# Tuning an antibody Fv against a HIRAN domain protein

The starting design is an antibody Fv with no reliably modelled position on its target, a HIRAN domain-containing protein from Methanobrevibacter smithii. All structures and changes in binding here come from computation, not experiment.

Target: MTIVGTSFQKQVQFKEGMKLKLVKEPDNSYDKDAIVVYVGSDKVGYVANSSKTNFSKSSMASELKNLPKISYAWYLTDYFDYHIAKLKWE

Starting design: VH: QVQLVQSGAEVKKPGASVKVSCKASGYTFTDLPIHWVRQAPGQGLEWMGRIFAGDGVTKYAPRLQDRVTMTRDTSTSTVYMELSSLRSEDTAVYYCARQGDTGDAGLLYWGQGTTVTVSS VL: DVVMTQSPLSLPVTLGQPASISCKSSQSLQLLDLVNALNWFQQRPGQSPRRLIYEASNRDSGVPDRFSGSGSGTDFTLKISRVEAEDVGVYYCMQVLKLPGTFGQGTRLEIK

A model of the two together, with the target as the first chain:
Amino acid sequence: MTIVGTSFQKQVQFKEGMKLKLVKEPDNSYDKDAIVVYVGSDKVGYVANSSKTNFSKSSMASELKNLPKISYAWYLTDYFDYHIAKLKWE
Amino acid sequence: QVQLVQSGAEVKKPGASVKVSCKASGYTFTDLPIHWVRQAPGQGLEWMGRIFAGDGVTKYAPRLQDRVTMTRDTSTSTVYMELSSLRSEDTAVYYCARQGDTGDAGLLYWGQGTTVTVSS
Amino acid sequence: DVVMTQSPLSLPVTLGQPASISCKSSQSLQLLDLVNALNWFQQRPGQSPRRLIYEASNRDSGVPDRFSGSGSGTDFTLKISRVEAEDVGVYYCMQVLKLPGTFGQGTRLEIK
């Protein structure tokens, strides 16, 4: 998955293996598929839900509807302008 | 169609500043970053930095970060690159560029270029 | 910074013959097992760069199929199966894995 909107949130230096909390926001007025990304208690961004902002090899928020309301991901890498995380740390 | 249209050529003296504009059309301006790349005469390409058009957040090449400033105006879908304390080695063609449409990181769309000449 | 090294820097080619350009990076451009973060550009005299290849091997729309990209990790190749007169110009590779993005020195393709 690609993390977006990070500049409007608390500044976090992402590092490989950093645990991220994913929280669904079904009452989001802009996107009913919205998934918020946290580091600890700090909101750091959203899961991308546009083909324009999403890295082509990662899942968008609308493709992750089967996730529970609260789930976890792990920071994987920066890729140029993208912030990439995965749902399974292996 | 995605288009990036840049401002016209500039002639400057050493120590001055230059501000080049890049007007974007054909897509939602606030969705994507605009990058700047320059090319000195007879030389290769150098990445200068980029700005996210939606939030104005920038990242600059370390060699230029003390002298480069990028801004944007969302009402006109325009990005600006300003380079201060100009030197003769800053003589170059300056390009704005945007990533491709398929979620790739590369630079698919390019402006026509703006020639900046720094001479005493 | 990732250093990109192209060879040859000058490439005279007879019309209709193949051409091959090498690009080597100082570190792997492979993003896990997903993509190789390398672009190829063509710059015709007096023009802006034009992207030909993204992610090492994907040809952009409108790019003739005589252009192909290959390679992975640190070693990449751009091939032109049959050089045409319109192919004259300078070719650049660019890594897009890490900021700052970095380019090769360029390869000047000329018809001899």

Numbering is sequential along each chain, with no antibody scheme. Binder residues are marked VH or VL. Each variant is built on, and compared with, the best design so far, called the parent sequence.

## The VL loops and CDR-H1

Computationally, the binder carrying VL K98W, in CDR-L3, binds less favorably than the parent sequence. A flexible, positive side chain becomes a bulky aromatic one, but neither version docks reliably, so contacts cannot explain the decline.

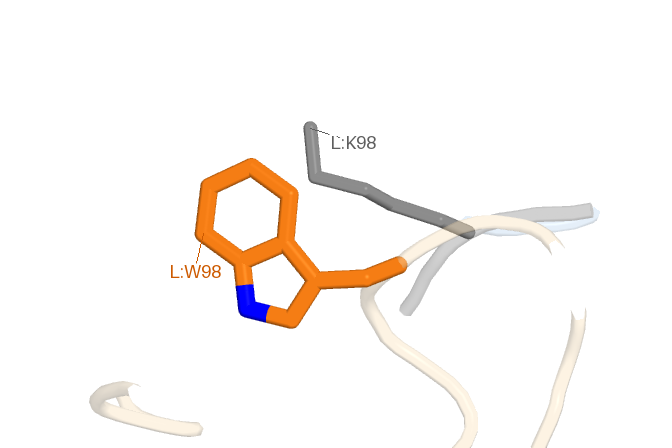
VL K98W, with the old side chain gray and the new one orange; target residues, blue in close-ups, are too distant to appear. Dashes in these pictures mark polar contacts in a single prediction; some don't hold up in repeat predictions, and the text doesn't count them.

Were the binder to take on VL G101E, in the same loop, the predicted result would be weaker binding. The swap adds charge and restricts the backbone, and the binder's placement remains uncertain.

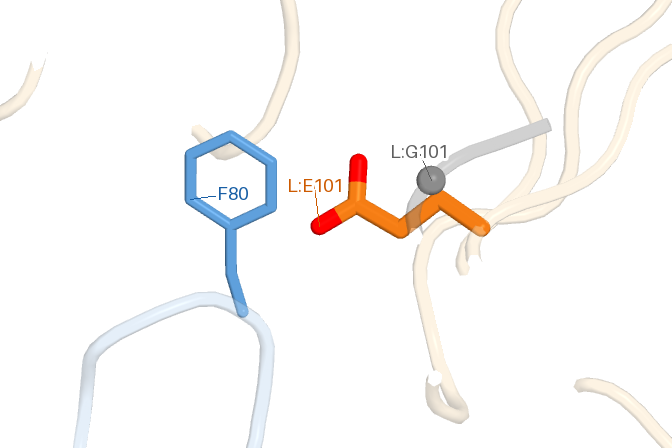
VL G101E beside target Phe80.

The modelled interface for VL L99Y, also in CDR-L3, is likely about as good as the parent's. Trading an aliphatic side chain for an aromatic one does not settle the pose, and leucine stays.

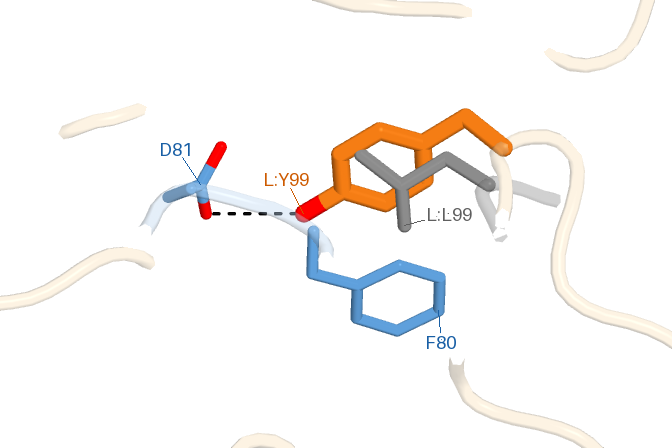
VL L99Y with target Phe80 and Asp81.

The variant carrying VH D31E and P33Y in CDR-H1, plus VL V96M in CDR-L3, is computed to bind less well. All three side chains grow, but without a dependable pose or separate variants, none can be blamed.

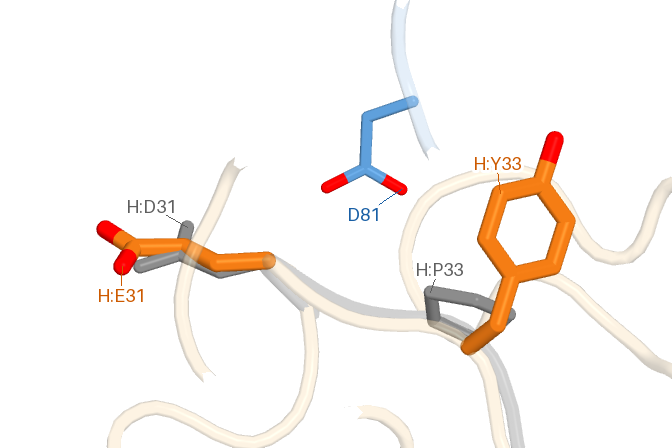
VH P33Y and D31E with target Asp81, the old binder overlaid on the new pose.

With VL E55K, a charge reversal in CDR-L2, a loss of binding would be expected. There are again no trustworthy contacts to interpret, and the starting design remains the parent sequence.

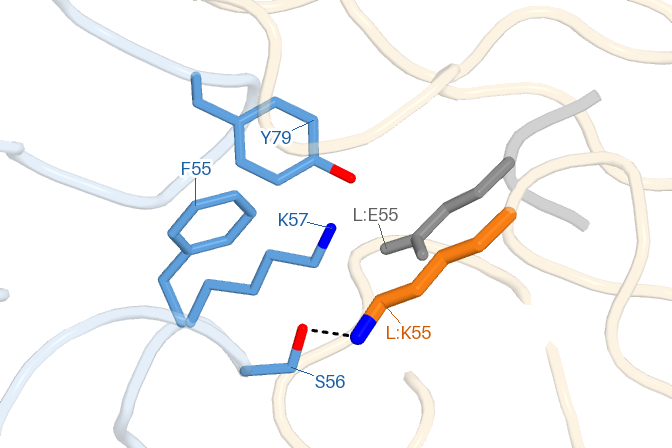
VL E55K with target Phe55, Ser56, Lys57 and Tyr79.

## The VH loops around target Ser56 and Asp81

For VH D104Q, in CDR-H3, the predicted interface is better than the parent's. The complex now has a credible pose, in which VH Gln104 hydrogen-bonds to Ser56 in a target loop. A neutral amide reaches farther than aspartate, can donate hydrogen bonds and costs less to bury, any of which may help. The swap is carried forward.

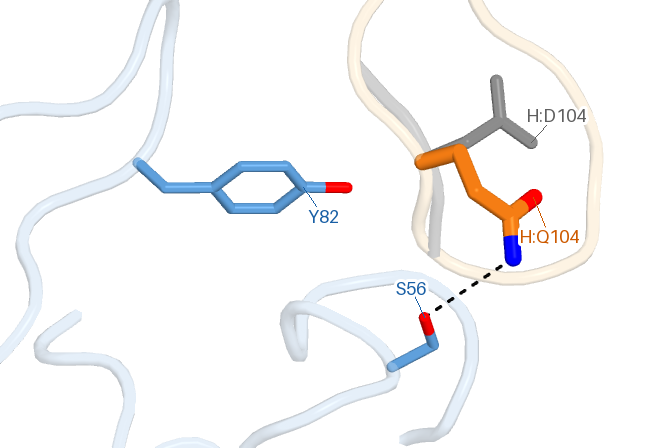
VH D104Q with target Ser56 and Tyr82.

Computationally, the variant with VH H35R in CDR-H1 and VL V96I in CDR-L3 binds comparably to its parent. Both positions still rest against target Phe80, and arginine turns the histidine's hydrogen bond to target Asp81 into a salt bridge. Contacts shift elsewhere too: VH Trp47 reaches target Phe80, for example, while VH Asp101 loses its salt bridge to target Lys52. Gains and losses may cancel, and neither swap is kept.

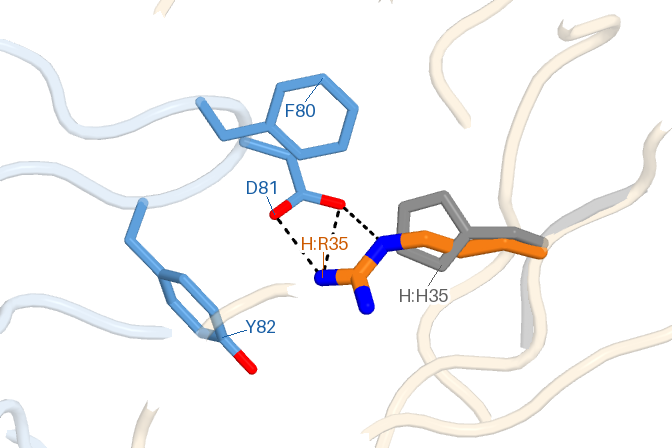
VH H35R with target Phe80, Asp81 and Tyr82, the old binder overlaid on the new pose.

Were the binder to adopt VH D55S in CDR-H2 and VH Q99R in CDR-H3, predicted binding would improve. VH Gln99 only hydrogen-bonds to target Tyr82; arginine keeps that bond, lies against both Asp81 and Tyr82, and forms a salt bridge with Asp81. VH Ser55 still touches the target's helical Ser7 and Phe8 but gives up a hydrogen bond to Ser7.

The salt bridges from VH Arg50 to target Asp81 and from VH Asp101 to target Lys52 disappear. The new arginine's combination of charge and packing plausibly outweighs those losses, though the two swaps cannot be judged separately. Both enter the parent sequence.

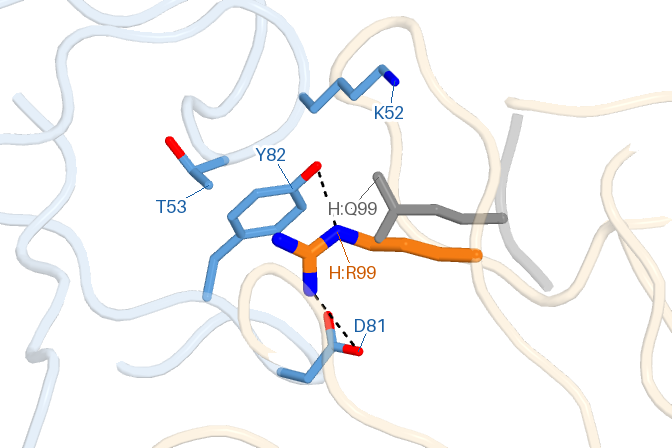
VH Q99R with target Lys52, Thr53, Asp81 and Tyr82.

The modelled interface for VH L32Y, in CDR-H1, is likely worse than the parent's. Tyrosine leans on target Lys52, which leucine only grazes, but the backbone of VH Gln104 loses its hydrogen bond to target Tyr82. Extra packing in one loop seems to come at another's expense, so leucine stays.

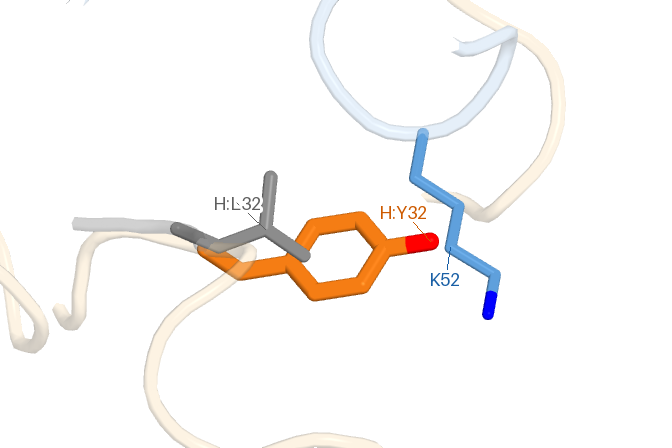
VH L32Y beside target Lys52.

## The loops around target Tyr79 and Phe80

The binder carrying VL L31F, in CDR-L1, is computed to bind more favorably than its parent. Leucine already touches target Phe55 and Tyr79, and phenylalanine keeps both while extending to Thr77 on the target strand. Its broad, flat ring probably covers this aromatic patch better. The swap is kept, although VH Ser55 loses contact with target Phe8, and VL Met94 with target Phe80.

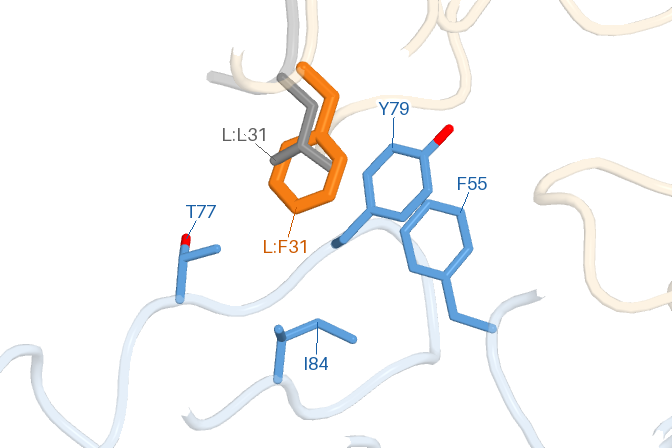
VL L31F with target Phe55, Thr77, Tyr79 and Ile84.

Taking on VH P33F, VH Q104E and VL L99M together would be expected to weaken binding. VH Phe33 and VL Met99 keep their predecessors' contacts, with target Asp81 and Phe80 respectively. VH Glu104 retains the backbone bond to target Tyr82 but loses the bond to Ser56. VH Arg50 regains its salt bridge to target Asp81, while VH His35 and Arg99 stop packing against that residue.

An acid at VH 104 may be unwelcome, which would fit the earlier aspartate, but this variant does not isolate it. All three swaps are dropped.

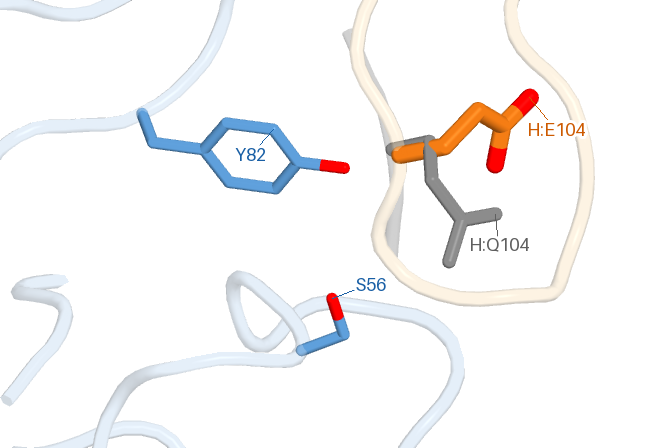
VH Q104E with target Ser56 and Tyr82.

For VH S55G with VL D33N and L97W, the predicted interface improves on the parent's. Where VH Ser55 only brushes target Ser7, glycine hydrogen-bonds to it through the backbone, and VH Phe52 now meets Ser7 too. In CDR-L3, VL Trp97 preserves leucine's packing against target Tyr79 and its backbone-to-backbone bond with Phe80. VL 33, in CDR-L1, makes no lasting contact either way. A closer CDR-H2 or the larger ring could be responsible, and all three swaps are carried forward.

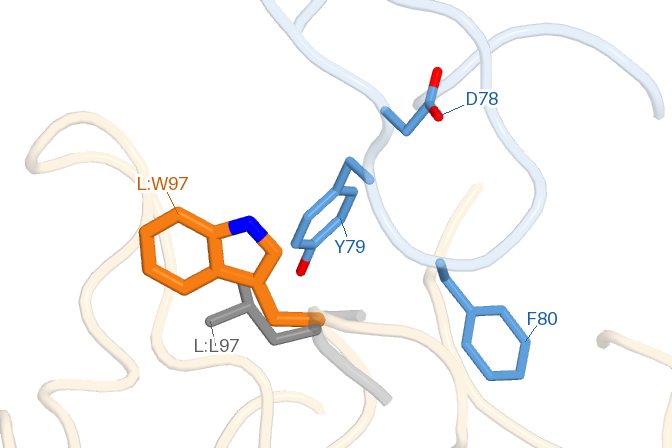
VL L97W with target Asp78, Tyr79 and Phe80.

Computationally, the binder with VL V35I, in CDR-L1, binds much as its parent does. The extra carbon adds target Phe55 to the existing Lys57 contact, but VL Leu32 lets go of target Leu76, and VL Leu34 of target Lys57. Packing appears merely redistributed, and valine stays.

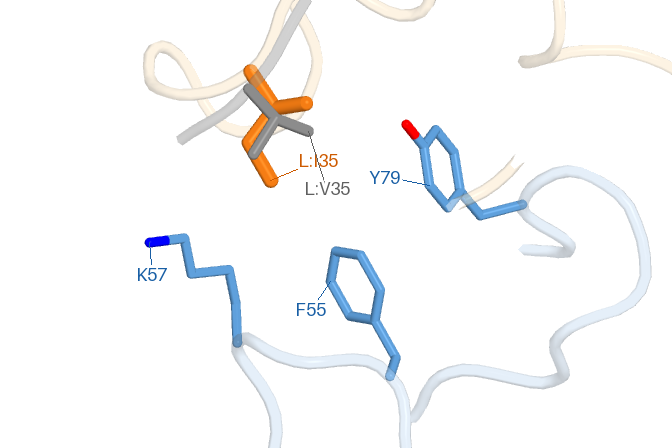
VL V35I with target Phe55, Lys57 and Tyr79.

## CDR-H2, CDR-H3 and their neighbors

Were the binder to take on VH G55D, restoring the original aspartate, predicted binding would fall. Aspartate touches and hydrogen-bonds to target Thr6, but glycine's backbone bond to Ser7 is gone, and VH Phe52 and Val57 both lose contact with target Ser7. This single swap suggests that having no side chain here lets CDR-H2 settle against the helix. Glycine is retained.

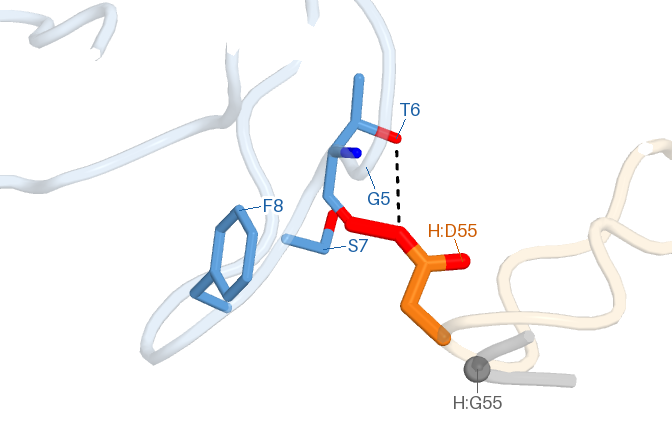
VH G55D with target Gly5, Thr6, Ser7 and Phe8.

The variant carrying VH G55V, VH R99D and VL F31H is computed to bind far less favorably than its parent. It has no reliable pose, so only the old contacts offer clues. Valine may crowd target Ser7, aspartate may repel target Asp81 where arginine pairs with it, and histidine offers a smaller, more polar ring to target Phe55 and Tyr79. Their shares of the loss are unknown, and none is kept.

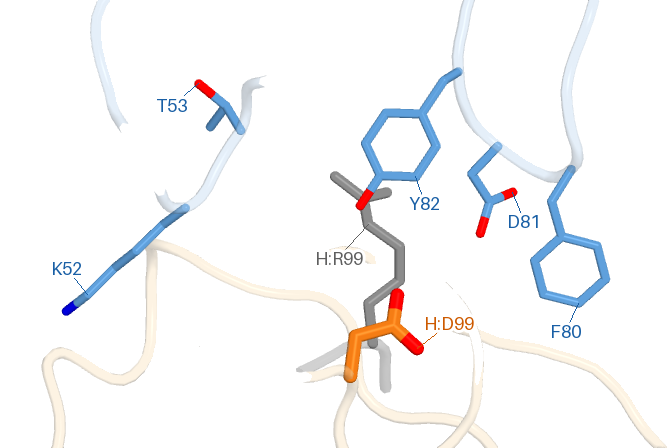
VH R99D with target Lys52, Thr53, Phe80, Asp81 and Tyr82.

The modelled interface for VH H35Y with VH G103V is likely far worse than the parent's. In CDR-H3, VH Gly103 hydrogen-bonds through its backbone to target Ser56, whereas valine loses that bonding and only skims target Phe55 and Ser56. VH Tyr35 still touches target Phe80 and bonds to Asp81, but neither it nor VH Pro33 packs against Asp81, and VH Leu107 loses Phe80. Added bulk may push these loops out of place, with either swap contributing. Both are discarded.

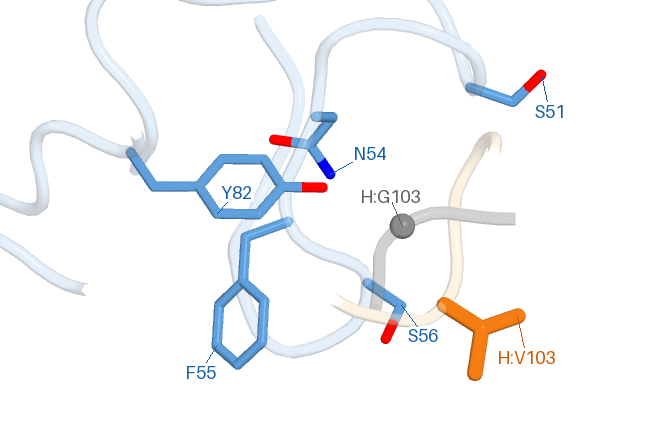
VH G103V with target Ser51, Asn54, Phe55, Ser56 and Tyr82.

## The whole interface

The best design carries VH D55G, Q99R and D104Q with VL L31F, D33N and L97W. It is predicted to bind far better than the start, and its interface is modelled with confidence.

Final design: VH: QVQLVQSGAEVKKPGASVKVSCKASGYTFTDLPIHWVRQAPGQGLEWMGRIFAGGGVTKYAPRLQDRVTMTRDTSTSTVYMELSSLRSEDTAVYYCARRGDTGQAGLLYWGQGTTVTVSS VL: DVVMTQSPLSLPVTLGQPASISCKSSQSLQFLNLVNALNWFQQRPGQSPRRLIYEASNRDSGVPDRFSGSGSGTDFTLKISRVEAEDVGVYYCMQVWKLPGTFGQGTRLEIK

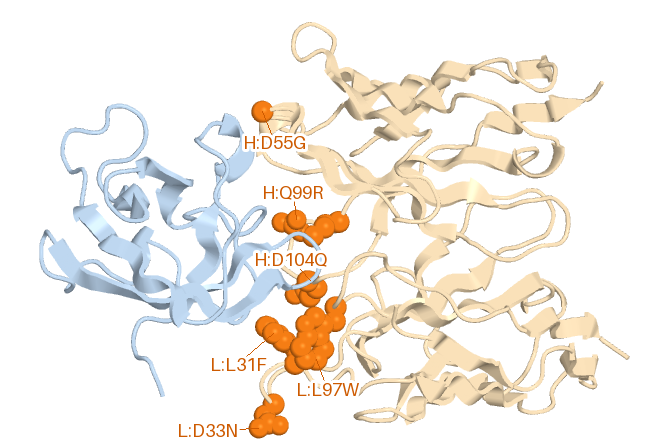
The final complex, with the target pale blue, the binder pale orange and side chains that differ from the start as orange spheres.

The predictions favor a binder that surrounds target Tyr79 to Tyr82. Target Tyr79 and Phe80 take hydrophobic partners: phenylalanine at VL 31, supported by VL Val96, Trp97 and Leu99 and VH Ala105 and Leu107. Target Asp81 suits a long, positive side chain at VH 99, alongside a hydrogen bond from VH His35. At VH 104, neutral glutamine is favored, although in the final model its bond is from the backbone to target Tyr82, with none to Ser56.

Where the binder's backbone meets target Ser7 and Ser56, the predictions favor glycine, at VH 55 and VH 103 respectively. They argue against aspartate at VH 55 or VH 104 and tyrosine at VH 32. Less certainly, because the evidence comes from combined swaps, they also discourage an acid at VH 99 and branched side chains in place of either glycine.